Designing an antibody against a glycosyl hydrolase family 65 protein

The target is a glycosyl hydrolase family 65 protein from Streptomycetaceae, possibly just one domain of it.

Target sequence: MAGAVDLLQRCYTGLEVRGDALWLDPHLPSALGRLELDLRYRGHWGLVIAVDRRTVTVSLSEDRQEPIRIRLRGTEATIRPGETRHFHL

The binder is an antibody Fv, with its heavy and light chains each numbered sequentially.

Starting design: VH: EVQLVESGAEVKKPGSSVKVSCMASGGTFSTGAFSWVRQAPGQGLEWMGGIDVEYGTANYAQKFQGRVTITADASTSTVYMELSSLRSEDTAVYYCARIQILYLPYRILFYLDVWGQGTTVTVSS VL: QSALTQPASLSGSPGQSITISCSGSSSNPIFWGRVSWYQQHPGKAPKLIIYDASKRPSGVSDRLSGSKSGTTASLTISGLQAEDEADYYCSSRLIGLKFVFGGGTKLTVL

The site centers on a target strand running from Leu35 to Arg40, with the charged Glu36 and Asp38 along it. Nearby lie the target's Trp45 and Val48, and helical residues including Gln9, Tyr12 and Leu32. All structures and binding effects here come from computation rather than measurement.

1. The first mutant changes heavy aspartate 52 to threonine and light arginine 93 to alanine. Heavy Asp52 forms a salt bridge with target Arg40 and a hydrogen bond with target Trp45, while light Arg93 pairs with target Asp38. As a result of these edits, predicted affinity is lost. No reliable pose emerges. Removing charge partners from both chains is a plausible cause, though neither edit is tested alone.

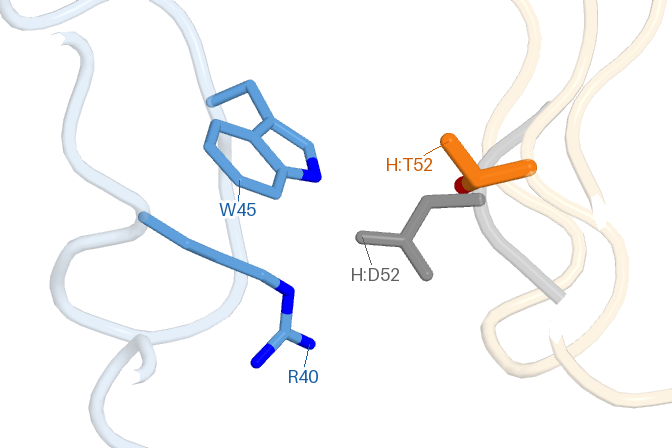
Heavy aspartate 52 to threonine beside target Arg40 and Trp45, with the old side chain gray, the new one orange and target residues blue. Throughout, dashed lines are the polar contacts of just the one model drawn; the text counts only contacts that most of the models share.

2. Heavy threonine 57 goes to leucine, and light leucine 97 to phenylalanine. The threonine hydrogen-bonds to the backbone of target Gly43 and rests against target His44; the leucine lies on target Trp45. Modelled binding deteriorates versus the running best, still the starting design. The antibody's placement becomes uncertain. Leucine cannot replace a hydroxyl's hydrogen bond, and phenylalanine may crowd the tryptophan.

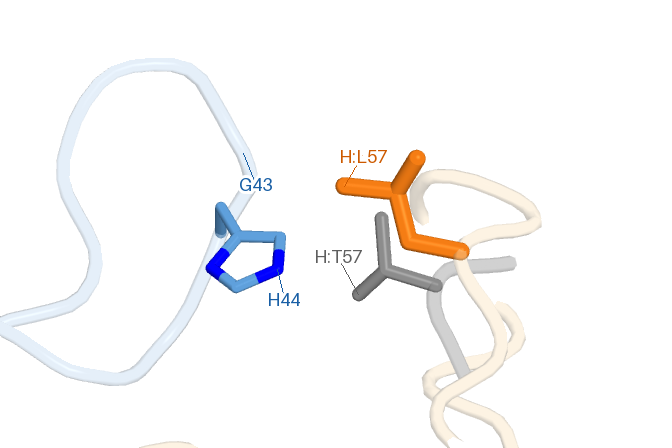
Heavy threonine 57 to leucine, with target Gly43 and His44.

3. Light phenylalanine 31 goes to methionine, and light glycine 96 to threonine. The phenylalanine contacts target Val48, and the glycine grazes target Trp45 and Gly46. The expected effect on affinity is detrimental. Without a dependable pose, we can only suggest that the loop needs glycine's flexibility or that methionine covers the valine less well.

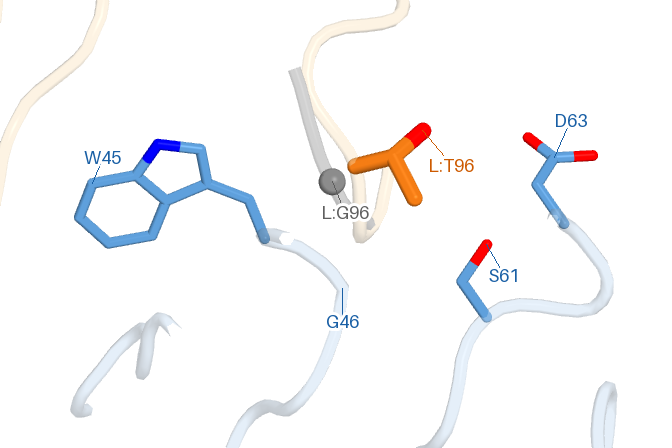
Light glycine 96 to threonine, with target Trp45, Gly46, Ser61 and Asp63.

4. The single edit here is heavy isoleucine 101 to tryptophan, at a position that leans on target Trp45. This variant is predicted to be a weaker binder than the running best. It settles into no convincing pose, probably because the indole ring is too large for the space isoleucine fills.

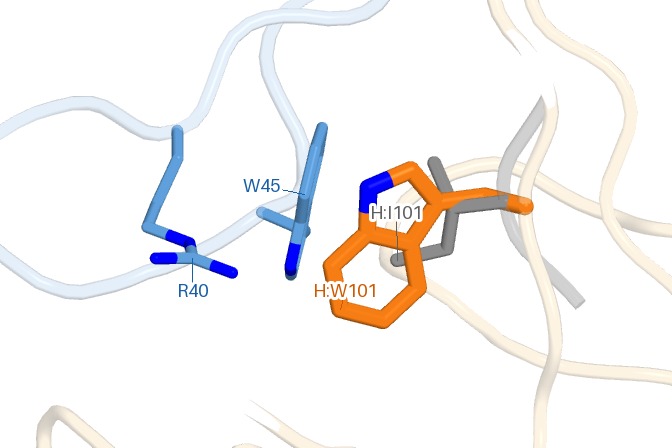
Heavy isoleucine 101 to tryptophan, with target Arg40 and Trp45.

5. Heavy isoleucine 108, which sits against target Asp38, goes to histidine. Computed affinity is gained, and the edit is carried forward. Histidine keeps that contact and adds a hydrogen bond to the Asp38 backbone. Elsewhere, heavy Tyr103 reaches target Trp45, and heavy Leu104 makes a backbone hydrogen bond with target Gln9. A polar ring likely suits this strand because it can both pack and hydrogen-bond.

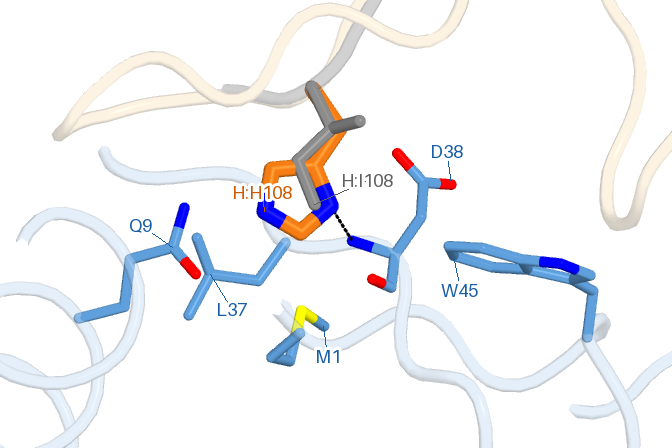
Heavy isoleucine 108 to histidine, with target Gln9, Leu37, Asp38 and Trp45.

6. Heavy tyrosine 103 goes to glycine, as does heavy leucine 104. The tyrosine touches target Met1 and Trp45, and the leucine has its backbone bond to target Gln9. Predicted binding falls below the running best. The backbone bond survives, but heavy Gly103 makes no lasting contact. Lost packing and a floppier CDR-H3 could both contribute.

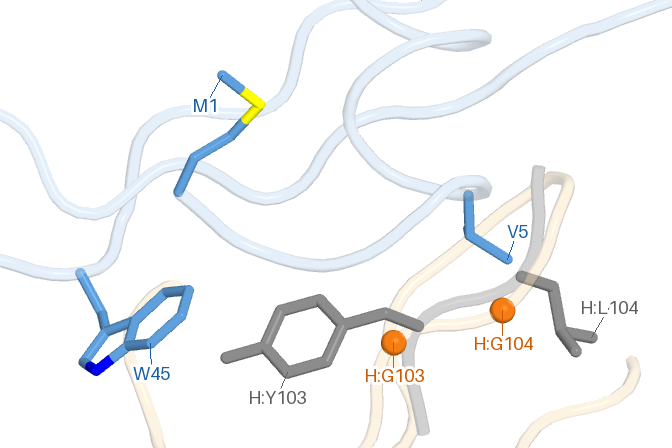
Heavy tyrosine 103 to glycine and leucine 104 to glycine, with target Met1, Val5 and Trp45.

7. Heavy tyrosine 55 goes to tryptophan, and heavy isoleucine 101 to phenylalanine. The first lies against target Arg40 and Gly43, the second against target Trp45. The modelled effect on affinity is unfavorable. Both replacements keep the same partners, so the contacts do not explain the loss. Still, both aromatics tried at heavy 101 appear in poorer mutants, suggesting limited room.

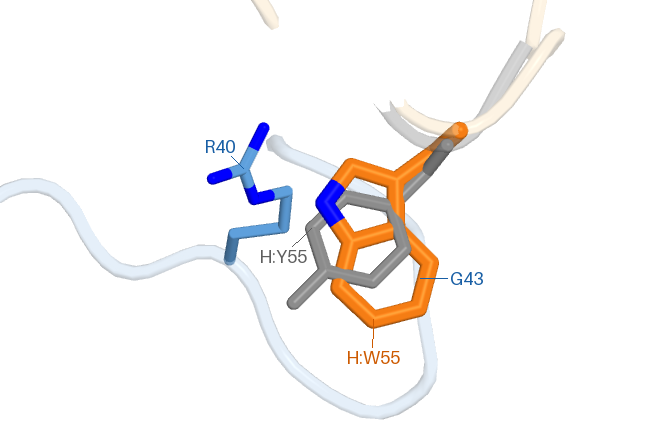
Heavy tyrosine 55 to tryptophan, with target Arg40 and Gly43.

8. Heavy aspartate 52 goes to serine, and light phenylalanine 31 to tryptophan. The aspartate engages target Arg40 and Trp45, while the phenylalanine covers target Val48. This variant is expected to bind far more weakly than the running best. No trustworthy pose is found. Losing the salt bridge may matter, as in the first mutant, but the larger light-chain ring could share the blame.

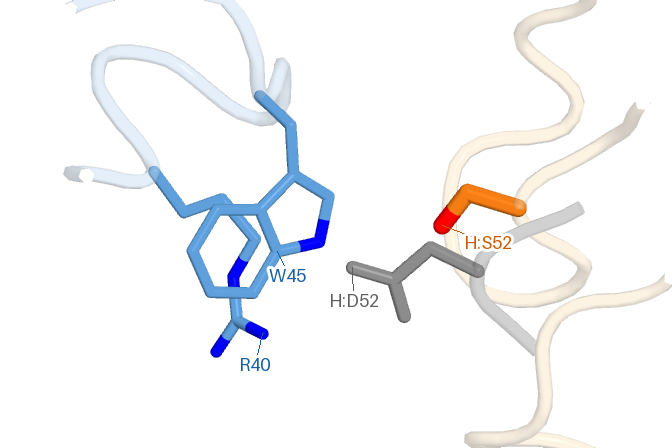
Heavy aspartate 52 to serine, with target Arg40 and Trp45.

9. Heavy glutamine 100, which has no persistent contact with the target, goes to leucine. Predicted affinity is neither appreciably gained nor lost. Leucine also stays clear of the target, which likely explains the indifference, and the running best keeps glutamine.

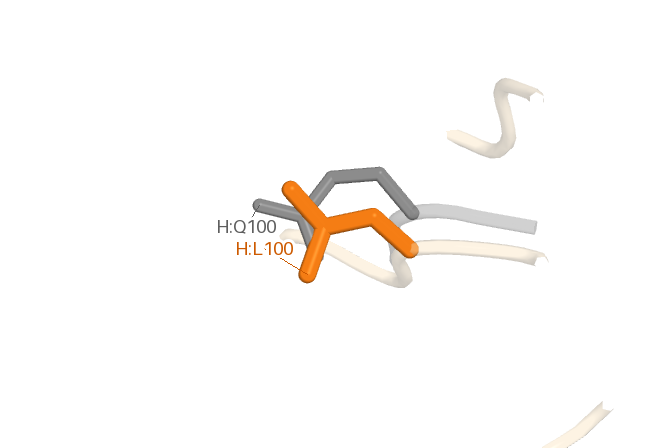
Heavy glutamine 100 to leucine, with no target residue close enough to draw.

10. Heavy tyrosine 103 goes to arginine, and heavy tyrosine 106 to valine. The former touches target Met1 and Trp45. The latter contacts target Leu32 and Leu35 and forms a backbone-to-backbone hydrogen bond with target Glu36. Computed binding improves over the running best, and both edits stay. Valine preserves those contacts, while arginine only brushes target Val5, Asp6, Gln9 and Trp45. Valine favors extended backbones and may suit this strand pairing, but the credit cannot be divided.

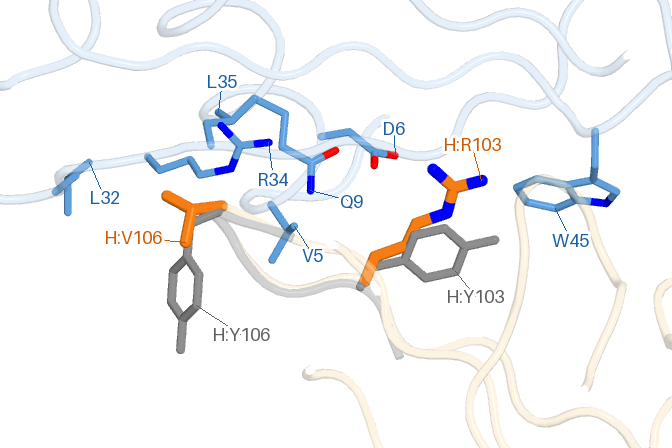
Heavy tyrosine 103 to arginine and tyrosine 106 to valine, with target Asp6, Gln9, Leu32, Leu35 and Trp45.

11. Heavy arginine 107 goes to tyrosine, and heavy phenylalanine 110 to leucine. The arginine skims target Gln9, Glu36 and Leu37; the phenylalanine rests on target Asp38 and Trp45. The expected effect on affinity is harmful. Tyrosine remains peripheral and leucine loses steady contact, although light Gly96 gains a backbone hydrogen bond to target Asp38. The missing phenyl ring is a likely cost, as may be the lost positive charge near target Glu36.

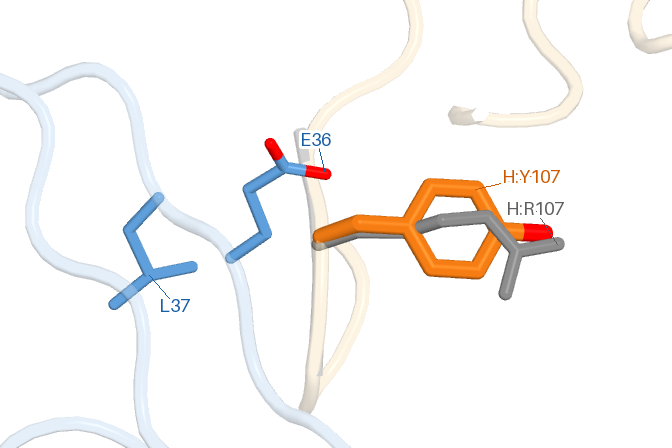
Heavy arginine 107 to tyrosine, with target Glu36 and Leu37.

12. Heavy histidine 108 goes to lysine, and light leucine 97 to phenylalanine. The histidine now hydrogen-bonds to target Gln9 and the Asp38 backbone and touches target Leu37; the leucine meets target Trp45. This variant is modelled as a weaker binder than the running best. Lysine retains the backbone bond and lies on target Asp38 and Trp45, but gives up target Gln9 and Leu37. Phenylalanine keeps its tryptophan contact. Light Arg34 also comes close to the target's own Arg34, so repulsion may compound the lost histidine contacts.

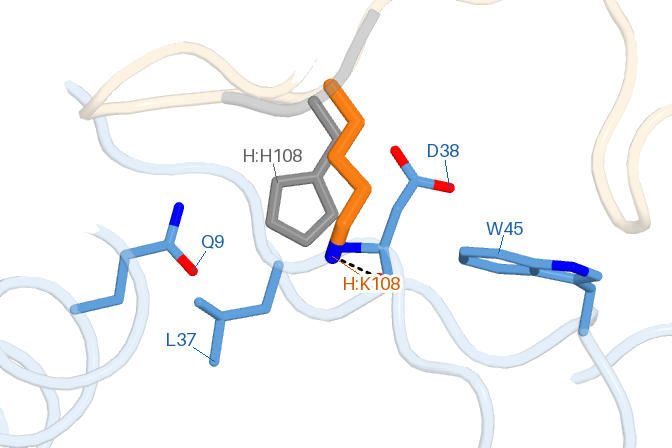
Heavy histidine 108 to lysine, with target Gln9, Leu37, Asp38 and Trp45.

13. Heavy valine 106, set against target Leu32 and Leu35 and backbone-bonded to target Glu36, goes to phenylalanine. Predicted affinity is lost. The ring keeps these contacts and also reaches target Tyr12, so contacts alone do not account for the result. A compact, branched side chain may simply fit better.

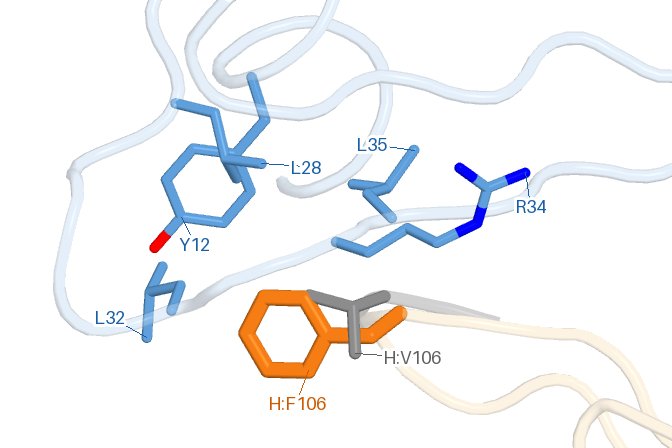
Heavy valine 106 to phenylalanine, with target Tyr12, Leu32 and Leu35.

14. Light tryptophan 32 goes to asparagine, and light arginine 93 to tyrosine. The tryptophan has no stable target contact, whereas the arginine forms a salt bridge with target Asp38. Modelled binding rises above the running best, and both edits are kept. Asparagine hydrogen-bonds to target Glu36, and tyrosine both packs against and hydrogen-bonds to target Asp38. Light Gly96 adds a backbone bond to that aspartate, while light Ile95 leaves target Ser59. Neutral hydrogen-bond donors apparently serve these acidic residues well.

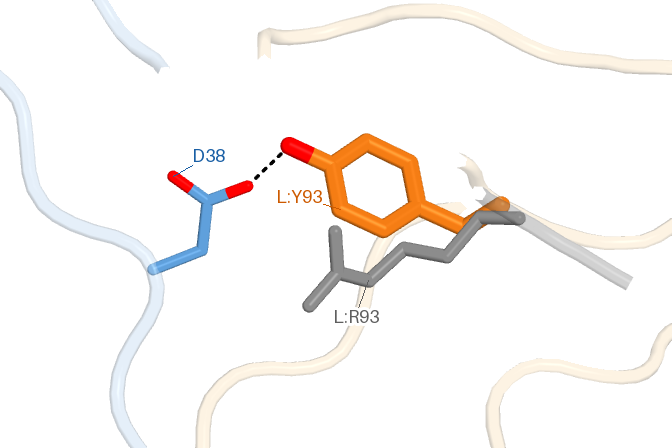
Light arginine 93 to tyrosine, with target Asp38.

15. Heavy valine 106 goes to serine. In the running best, the valine nestles among target Tyr12, Leu32 and Leu35 and keeps its backbone bond to target Glu36. The computed effect on affinity is strongly detrimental. Serine holds the backbone bond but loses the packing. Light Tyr93 and Gly96 also release target Asp38, and new bonds from light Arg34 to that aspartate and heavy Pro105 to target Gln9 do not compensate. Hydrophobic contact here probably steadies the wider interface.

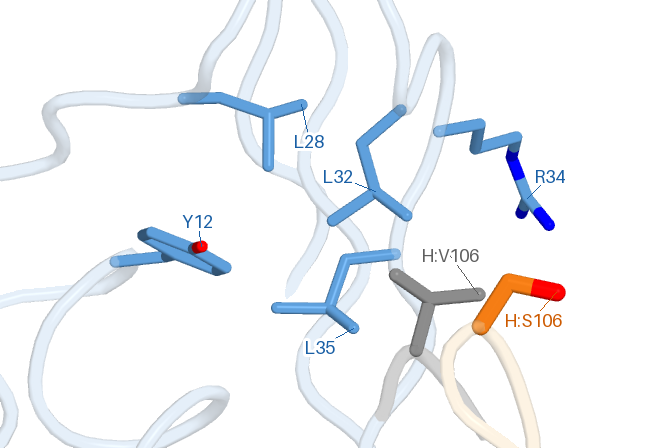
Heavy valine 106 to serine, with target Tyr12, Leu32 and Leu35.

16. Light arginine 34 goes to serine, and light isoleucine 95 to valine. The arginine forms a salt bridge with target Glu36, and the isoleucine touches target Val48 and Ser61. This variant is predicted to be a stronger binder than the running best, and both edits are adopted. Serine makes no regular contact, and valine lies against target Gly46 and Val48. The contacts offer no clear explanation, though smaller side chains may let the light chain settle more comfortably.

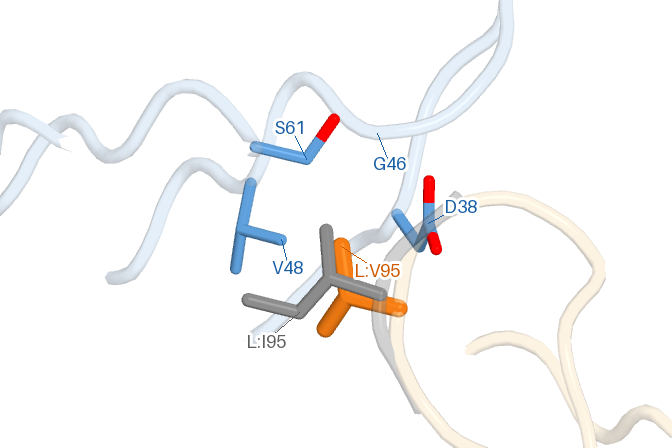
Light isoleucine 95 to valine, with target Gly46, Val48 and Ser61.

That mutant is the overall best, with a confidently modelled interface and far better predicted binding than the start. It carries heavy Arg103, Val106 and His108, and light Asn32, Ser34, Tyr93 and Val95.

Final design: VH: EVQLVESGAEVKKPGSSVKVSCMASGGTFSTGAFSWVRQAPGQGLEWMGGIDVEYGTANYAQKFQGRVTITADASTSTVYMELSSLRSEDTAVYYCARIQILRLPVRHLFYLDVWGQGTTVTVSS VL: QSALTQPASLSGSPGQSITISCSGSSSNPIFNGSVSWYQQHPGKAPKLIIYDASKRPSGVSDRLSGSKSGTTASLTISGLQAEDEADYYCSSYLVGLKFVFGGGTKLTVL

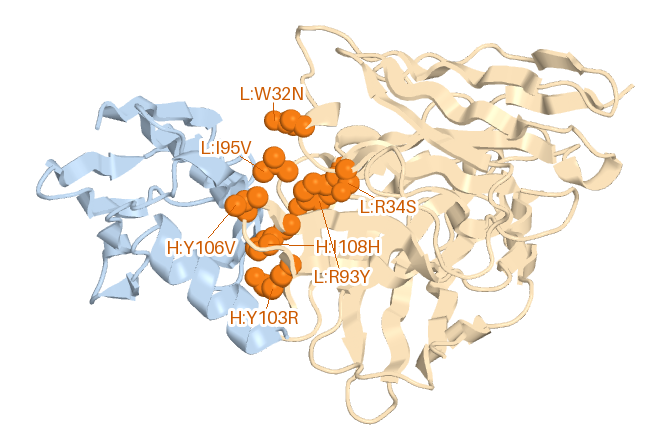
The final complex, with the target pale blue, the binder pale orange and side chains that differ from the start as orange spheres.

For this target, the predictions favor a CDR-H3 that pairs with the exposed strand. Heavy 106 needs a compact hydrophobic side chain against target Tyr12, Leu32 and Leu35, since phenylalanine fares worse and serine far worse. Heavy 108 suits histidine, which links target Gln9 to the Asp38 backbone.

The favored design surrounds target Trp45 with heavy Ile101, heavy Phe110 and light Leu97. It meets target Arg40 with the acidic heavy Asp52 and Glu54, and the target Gly43 backbone with heavy Thr57. In the light chain, Tyr93 and Gly96 hydrogen-bond to target Asp38, Val95 covers target Val48, and Lys98 pairs with target Asp63.

The predictions discourage tryptophan at heavy 101 and, on the weaker evidence of paired edits, phenylalanine at heavy 101 or light 97, leucine at heavy 110, glycines at heavy 103 and 104, and loss of the charge at heavy 52. Salt bridges to target Glu36 and Asp38 appear dispensable when close packing and neutral hydrogen bonds hold that strand.